The target is DOPA 4,5-dioxygenase from Vibrio.

Target sequence: MTLPSKGFEHYHAHVYFDQSTLEKATQLRQRIADKFDLVLGRVHNKPVGPHPCWSYQVLFTQEVFEELIAWLDSHRDGLTVLLHPEAGEFLIDHTQRAGWLGEPVALNLGTKD

Starting nanobody, numbered sequentially along the chain: EVQLLESGGGEVQPGGSLRLSCAASGFTLLYYRLSWYRQAPGKQREWVSTISAQGSTSYAESVKGRFTISRDNAKNTLYLQMSSLRAEDTAVYYCAKSRTGLKPYSEANLSWGQGTLVTVKP

Here is the predicted structure of the unmutated complex.
Amino acid sequence: MTLPSKGFEHYHAHVYFDQSTLEKATQLRQRIADKFDLVLGRVHNKPVGPHPCWSYQVLFTQEVFEELIAWLDSHRDGLTVLLHPEAGEFLIDHTQRAGWLGEPVALNLGTKD
Amino acid sequence: EVQLLESGGGEVQPGGSLRLSCAASGFTLLYYRLSWYRQAPGKQREWVSTISAQGSTSYAESVKGRFTISRDNAKNTLYLQMSSLRAEDTAVYYCAKSRTGLKPYSEANLSWGQGTLVTVKP
């Protein structure tokens, strides 16, 4: 576990999965919705943005930071989760400030070609 | 600093309409459960309406069908559209933000605005 940089107001969590783990990820998404009143993004069955695999996001705040991260780590059932602040610095937010639950993956932080 | 500032109150005849606004500063409304409460003189503050972080809305039975809660994330503003107003709706109306995203909801965890007065003439 690597925690994202503290001290920011707003954060995203991205739950990573693939076709073989879709049911597990979807069950986790429902459990998050049951436990927390947070914005949950739609389930993406394809890579989007910097995310190299399938994912959905959870928008969270400083006020729930410790509770959500601890809960995710104990309930993710082997799924990888990217955590980052939403502080307006896309590359820094997804690199220096990012944290990981489970095995980190290489992000697609590619430049505009 | 977190601040909530209500506006749009005033005097109205029975059956009239008002739209209340709650401007947020120091935080982004998108992330939070948001509510309207009201307090008539000499009475306890009572819940009116809630919009969850996930976008679900709920209403007290006494206002259902007459009031609509909404938010504009681009303007960072919460709204309460009130119609078919009655004398019993006379109160100071407060907006409130949840301090946590955990369930179940608790009023002890709310941050409050200063309120705006709505008066429905007899």

All structures here are computed, so every effect on binding is a prediction rather than a measurement.

The Q54->I/L102->F variant is predicted to be a worse binder than the starting design. Binder Q54 hydrogen bonds to the backbone of target F36 and L38, which an isoleucine side chain cannot do, and I54 only grazes that loop. The neighboring binder A53 also loses its backbone hydrogen bond to target D37. In CDR3, L102 rests against target F36 and E67, while F102 lies against E63, V64 and E67. The lost polar contacts plausibly outweigh the new packing, and the starting design remains the current lead.

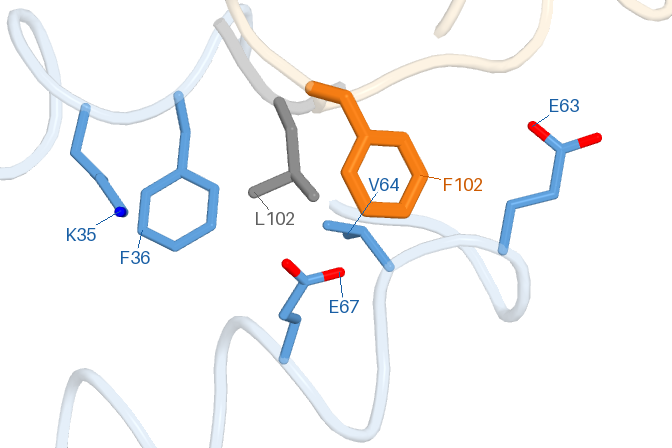
Binder L102->F with target K35, F36, E63, V64 and E67, showing the old side chain in gray, the new one in orange and target residues in blue. Only one of the repeated predictions is pictured each time, with dashes for its possible hydrogen bonds; a bond that most other predictions lack is treated as absent in the text.

Per the model, binding after Y31->S/K103->R moves far downward from the current lead. Binder Y31 in CDR1 lies against target H10, L59, F60 and T61. Binder K103 in CDR3 runs along target K35, F36 and D37 and hydrogen bonds to the backbone of A33. The variant cannot be placed reliably on the target, so its contacts are unknown. Losing the broad aromatic ring is a likely cause, though the arginine may contribute.

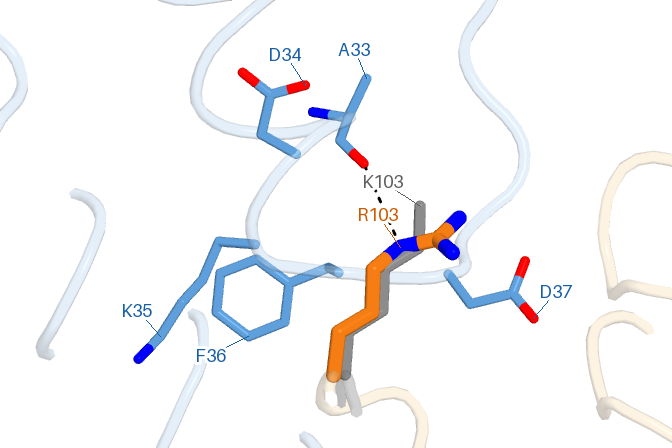
Binder K103->R with target residues A33 through D37.

Computed against the current lead, F27->L/L102->Y is positive for binding. Binder Y102 keeps the leucine's contacts with target F36 and E67 and adds K35. In CDR1, F27 has no consistent contact, whereas L27 brushes target E9 and H10. Nearby, binder T28 and Y32 gain hydrogen bonds to target H10, while binder L30 loosens from target V39 and L59. The gain could come from either loop, and both mutations are carried forward.

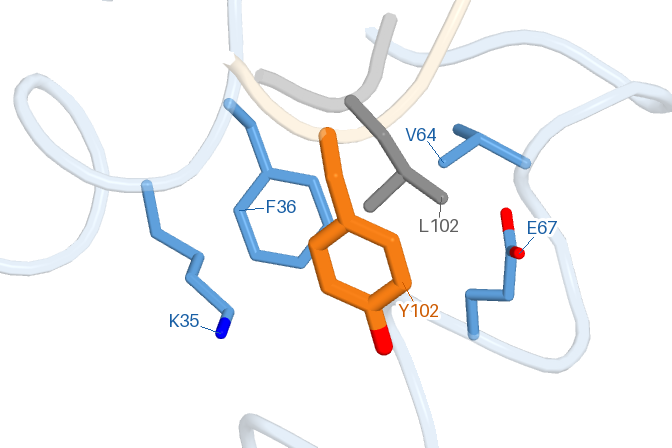
Binder L102->Y with target K35, F36, V64 and E67.

Y31->A/K103->I pushes predicted binding far below the current lead. Alanine removes the ring that covers target H10 and L59 through T61, along with the hydrogen bond that binder Y31 now makes to target H12. Isoleucine lacks the amine with which binder K103 reaches the backbone of target A33. The model finds no dependable pose, and the damage cannot be divided between the two mutations.

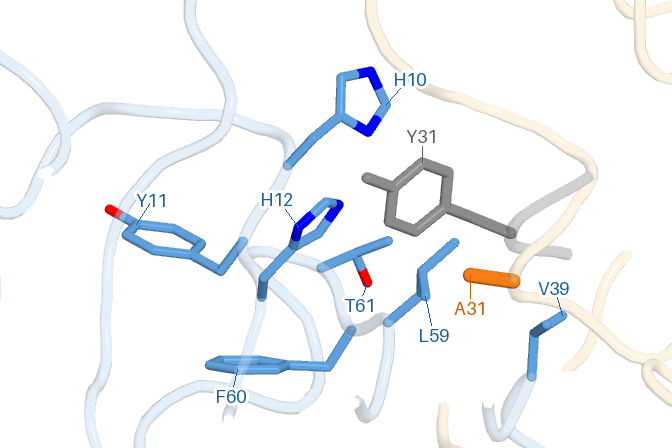
Binder Y31->A with target H10, Y11, H12, V39, L59, F60 and T61.

The Y31->D/R33->K variant is modeled as a much worse binder than the current lead. Binder R33, which starts out in a salt bridge with target D37, only skims it in this lead, and lysine keeps the charge. Aspartate at binder position 31 is the more drastic change, putting a short, charged group where a ring meets target L59 and F60. That makes it the likelier culprit, although there is no reliable pose to inspect.

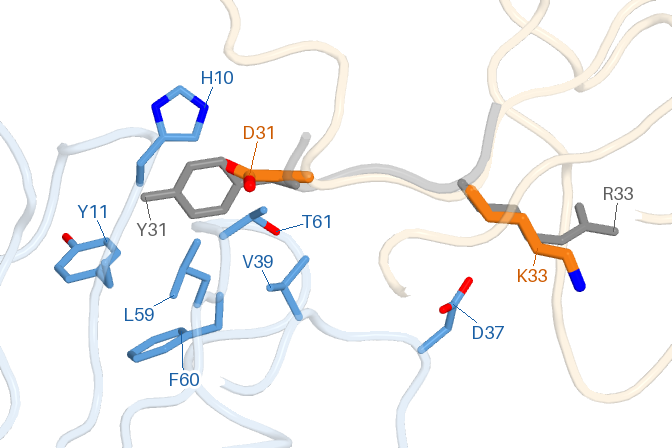
Binder Y31->D/R33->K laid onto the earlier design's pose, with target H10, D37, V39, L59, F60 and T61.

After T100->S/Y105->G, modeled binding moves upward from the current lead. In CDR3, S100 keeps the threonine's hydrogen bond to target T61 and its backbone bond to target E63. It gives up the side-chain bond to E63 but now sits snugly against both residues. Binder Y32 switches its hydrogen bond from target E9 to E63, and the bonds from binder T28 to target H10 and binder Y31 to target H12 disappear. Binder position 105 has no lasting contact before or after. The smaller serine may fit more closely, or the glycine may relax the loop. Both mutations join the lead.

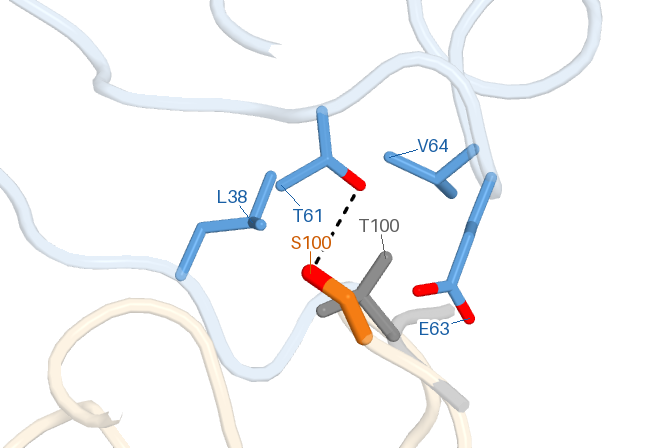
Binder T100->S with target L38, T61, E63 and V64.

The computed outcome for Q54->R/S100->V is strongly negative against the current lead. In CDR2, R54 preserves the glutamine's hydrogen bonds to the backbone of target A33, F36 and L38. Binder V100, which has no hydroxyl, leaves target T61 and E63 for D37 and L38. The pose shifts, separating binder Y32 from target E63 and breaking the backbone pairing of binder G101 with target D37. These changes point more toward the valine than the arginine.

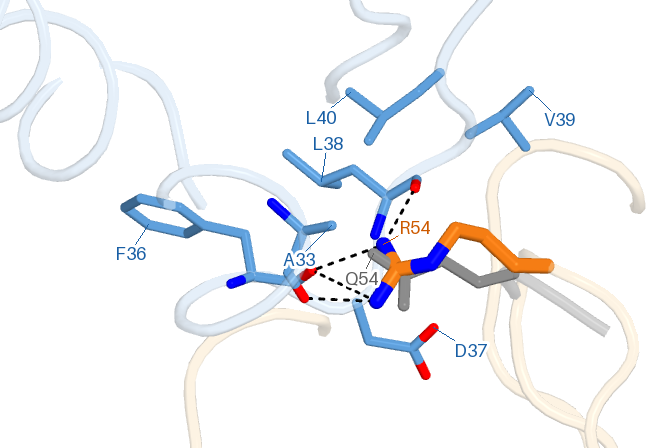
Binder Q54->R with target A33 and F36 through L40.

L29->I/A108->D pushes predicted binding upward from the current lead. Neither position 29 in CDR1 nor position 108 in CDR3 touches the target consistently, before or after, and the rest of the interface is unchanged. The contacts do not explain this gain. The variant becomes the current lead with both mutations.

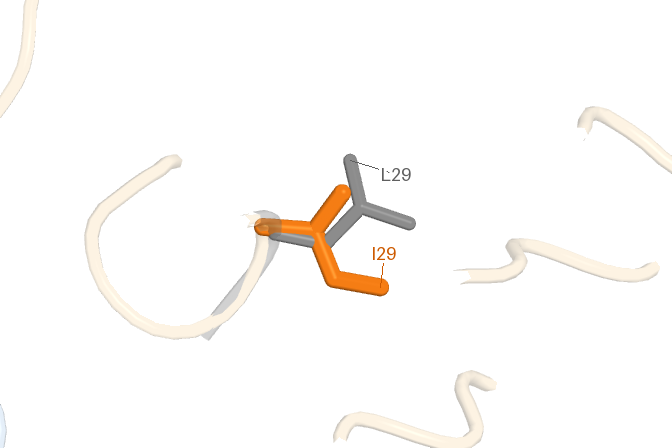
Binder L29->I, with no target residue close enough to be drawn.

The L30->F/A53->V variant is expected to bind far worse than the current lead. Binder F30 presses on target V39 and L59, which leucine only grazes. Binder V53 adds contact with target L38 but loses the alanine's backbone hydrogen bond to target D37. Next to it, binder Q54 loses its bonds to the backbone of target A33 and F36, and binder Y32 loses its bond to target E63. The extra hydrophobic bulk appears to come at the expense of the polar network.

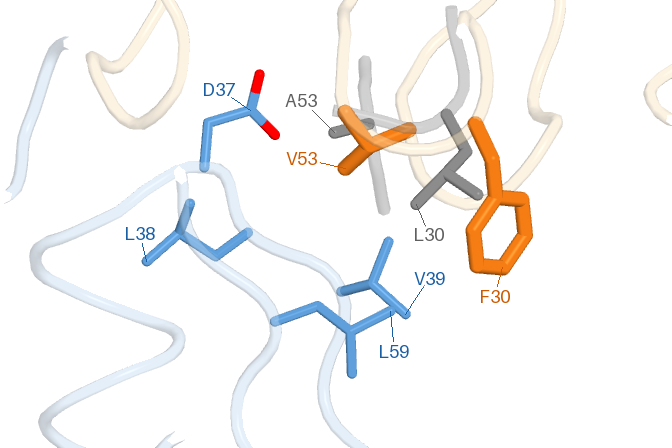
Binder L30->F/A53->V with target D37, L38, V39 and L59.

Per the model, R33->G/Y102->W moves binding downward from the current lead. Binder Y102 now lies against target V64 and E67 and hydrogen bonds to E67, whereas W102 makes only glancing contact with target D37 and E67. Binder position 33 stays marginally in touch with target D37. The larger indole seems a poor substitute for the phenol, though glycine could also loosen CDR1.

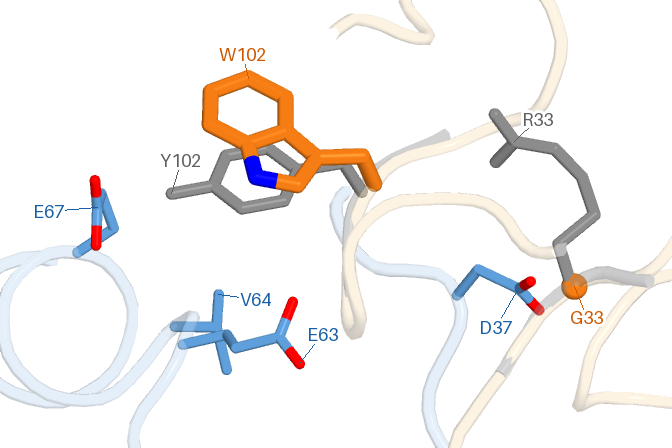
Binder R33->G/Y102->W with target D37, E63, V64 and E67.

Computed against the current lead, Y32->H/S100->R is strongly negative for binding. Binder Y32 and S100 both engage target E63 in the lead. H32 turns to target H10 and T61 instead, and R100 finds no stable partner despite the acidic surface nearby. The pose shifts, and binder G101 loses its backbone bond to target D37. Arginine is probably too long for the space that serine fills, though the histidine may share the blame.

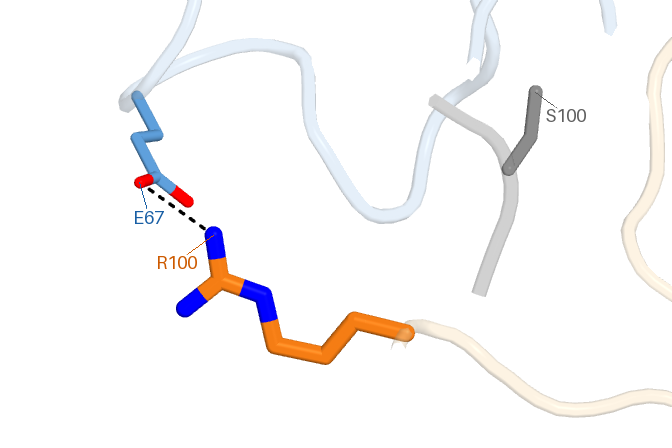
Binder S100->R with target E67, the old binder laid onto the new pose.

S100->V/Y102->G drives predicted binding far below the current lead. Neither new residue holds a steady contact, so these binder positions let go of target T61, E63, V64 and E67. The hydrogen bonds from binder Y32 to target E63, binder G101 to target D37 and binder K103 to target A33 go too. This stretch of CDR3 seems to work as a unit, with each anchor helping to position its neighbors.

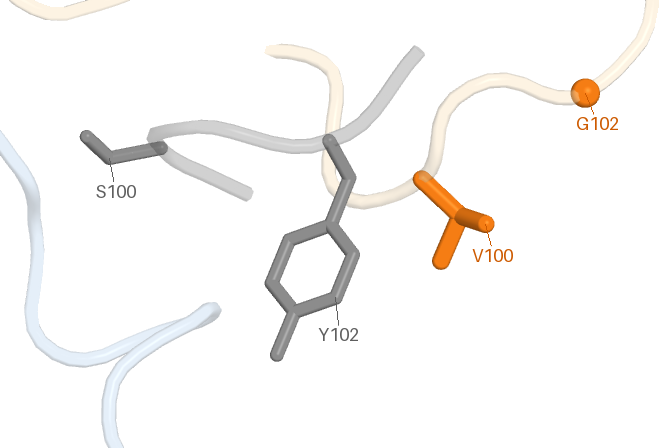
Binder S100->V/Y102->G, the old binder laid onto the new pose, with no target residue close enough to be drawn.

The A53->V/Y102->R variant is predicted to be a much worse binder than the current lead. This time binder V53 keeps the backbone bond to target D37 and adds packing on L38 and V39, but binder Q54 again loses its bond to target A33. Binder R102 forms no salt bridge with target E67. It abandons the tyrosine's site and merely brushes target D37. Binder K97 gains a salt bridge to target E63 as binder Y32 loses its hydrogen bond there. Both the missing ring and crowding beside Q54 may contribute to the drop.

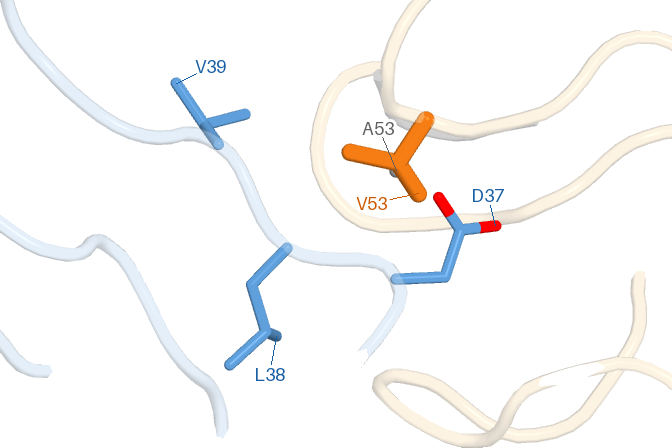
Binder A53->V with target D37, L38 and V39.

After Y31->I/K103->F, modeled binding falls steeply relative to the current lead. Binder I31 still touches target H10 and T61 but no longer reaches L59 and F60. Binder F103 stays on target K35 through D37 but loses the lysine's contact with D34 and its hydrogen bond to the A33 backbone. Hydrophobic character alone seems insufficient for this pair, with reach the apparent problem at 31 and a missing donor at 103.

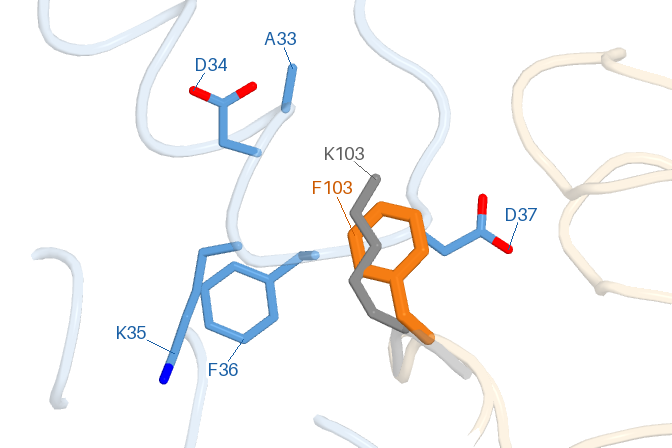
Binder K103->F with target residues A33 through D37.

For L30->I/Y32->R, the computed outcome is strongly negative against the current lead. Binder L30 has only light contact with target V39 and L59, while binder Y32 both leans on target E63 and hydrogen bonds to it. Arginine could in principle pair with that glutamate, but the variant yields no trustworthy pose. Loss of the tyrosine's shape is a reasonable guess, and the branched isoleucine could also disturb CDR1.

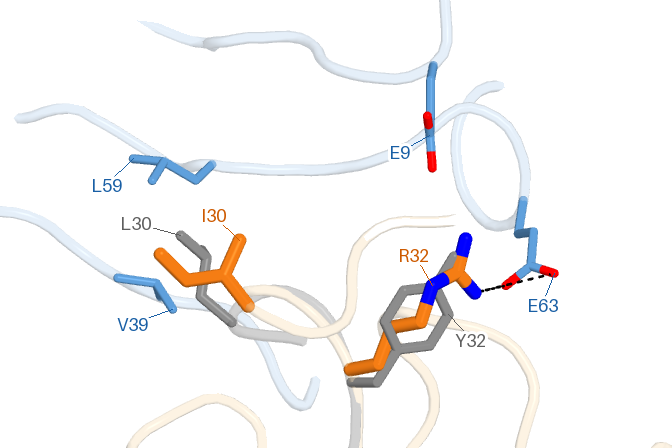
Binder L30->I/Y32->R with target E9, V39, L59 and E63.

R33->K/Y102->F pushes predicted binding downward from the current lead. Binder K33 grazes target D37 just as arginine does. Binder F102 keeps the ring against target V64 and E67, and the only contact lost is the hydrogen bond to E67. This suggests that the tyrosine hydroxyl matters, although an effect of the lysine cannot be excluded.

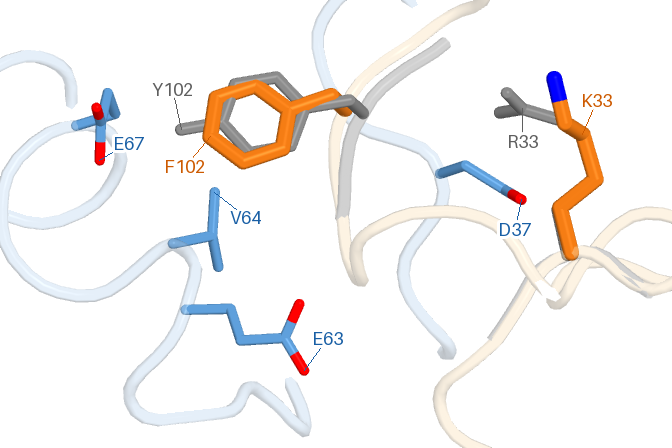
Binder R33->K/Y102->F with target D37, E63, V64 and E67.

The Q54->R/Y102->G variant is modeled as a worse binder than the current lead. Binder R54 again keeps the hydrogen bonds to the backbone of target A33, F36 and L38. Binder G102 gives up target V64 and E67 and takes over the backbone pairing with target D37 from binder G101. Binder Y32 and K103 lose their bonds to target E63 and A33, respectively. The drop is smaller than when either mutation is paired with S100->V, which suggests that the valine is especially costly.

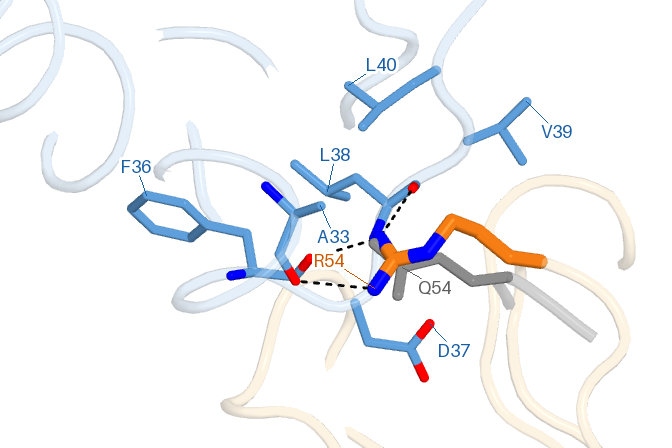
Binder Q54->R with target A33, F36, D37, L38, V39 and L40.

The best design overall is the lead carrying F27->L/L29->I/T100->S/L102->Y/Y105->G/A108->D. It is predicted to bind far better than the starting nanobody, and its interface is modeled with confidence.

Final sequence: EVQLLESGGGEVQPGGSLRLSCAASGLTILYYRLSWYRQAPGKQREWVSTISAQGSTSYAESVKGRFTISRDNAKNTLYLQMSSLRAEDTAVYYCAKSRSGYKPGSEDNLSWGQGTLVTVKP

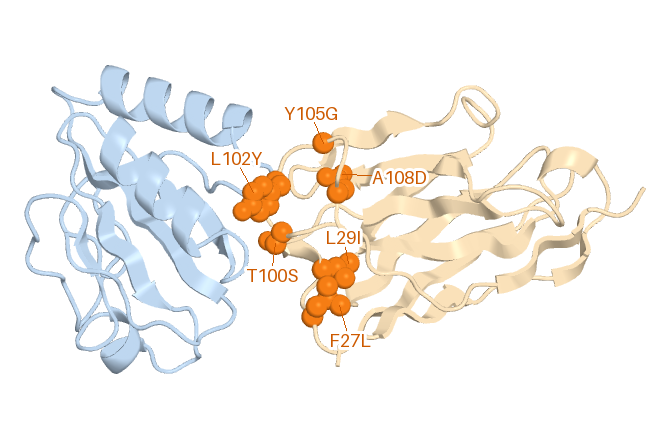
The whole final complex, with the target in pale blue, the binder in pale orange and the side chains that differ from the start as orange spheres.

The predictions favor a binder that hydrogen bonds to the target's exposed backbone from A33 to L38 and sets tyrosines on the neighboring surface. In CDR1, binder Y31 spans target H10, L59, F60 and T61, and binder Y32 engages target E63. In CDR2, the model prefers a small residue at 53 against target D37 and a long hydrogen bond donor at 54. Glutamine serves there, and arginine makes the same side-chain bonds but appears only in variants with weaker predicted binding.

In CDR3, the favored pattern is a small hydroxyl side chain at 100 against target T61 and E63, followed by G101 pairing with the backbone of target D37. Binder position 102 does best as tyrosine, with a ring for target V64 and a hydroxyl for target E67. Binder K103 supplies a long chain to lie along target D34 through D37 and an amine for the A33 backbone. Binder positions 27, 29, 105 and 108 have little or no contact, yet mutations there accompany the predicted gains, so the periphery is worth exploring.

The predictions disfavor variants that replace the interface tyrosines, put valine at 53 or 100, or trade the donors at 54 and 103 for hydrophobic groups. They also disfavor those with arginine at 32, 100 or 102, despite the acidic target residues nearby. Since the mutations come in pairs, each single-position preference is an inference, but shape and well-placed hydrogen bonds appear to count for more here than added bulk or opposite charge.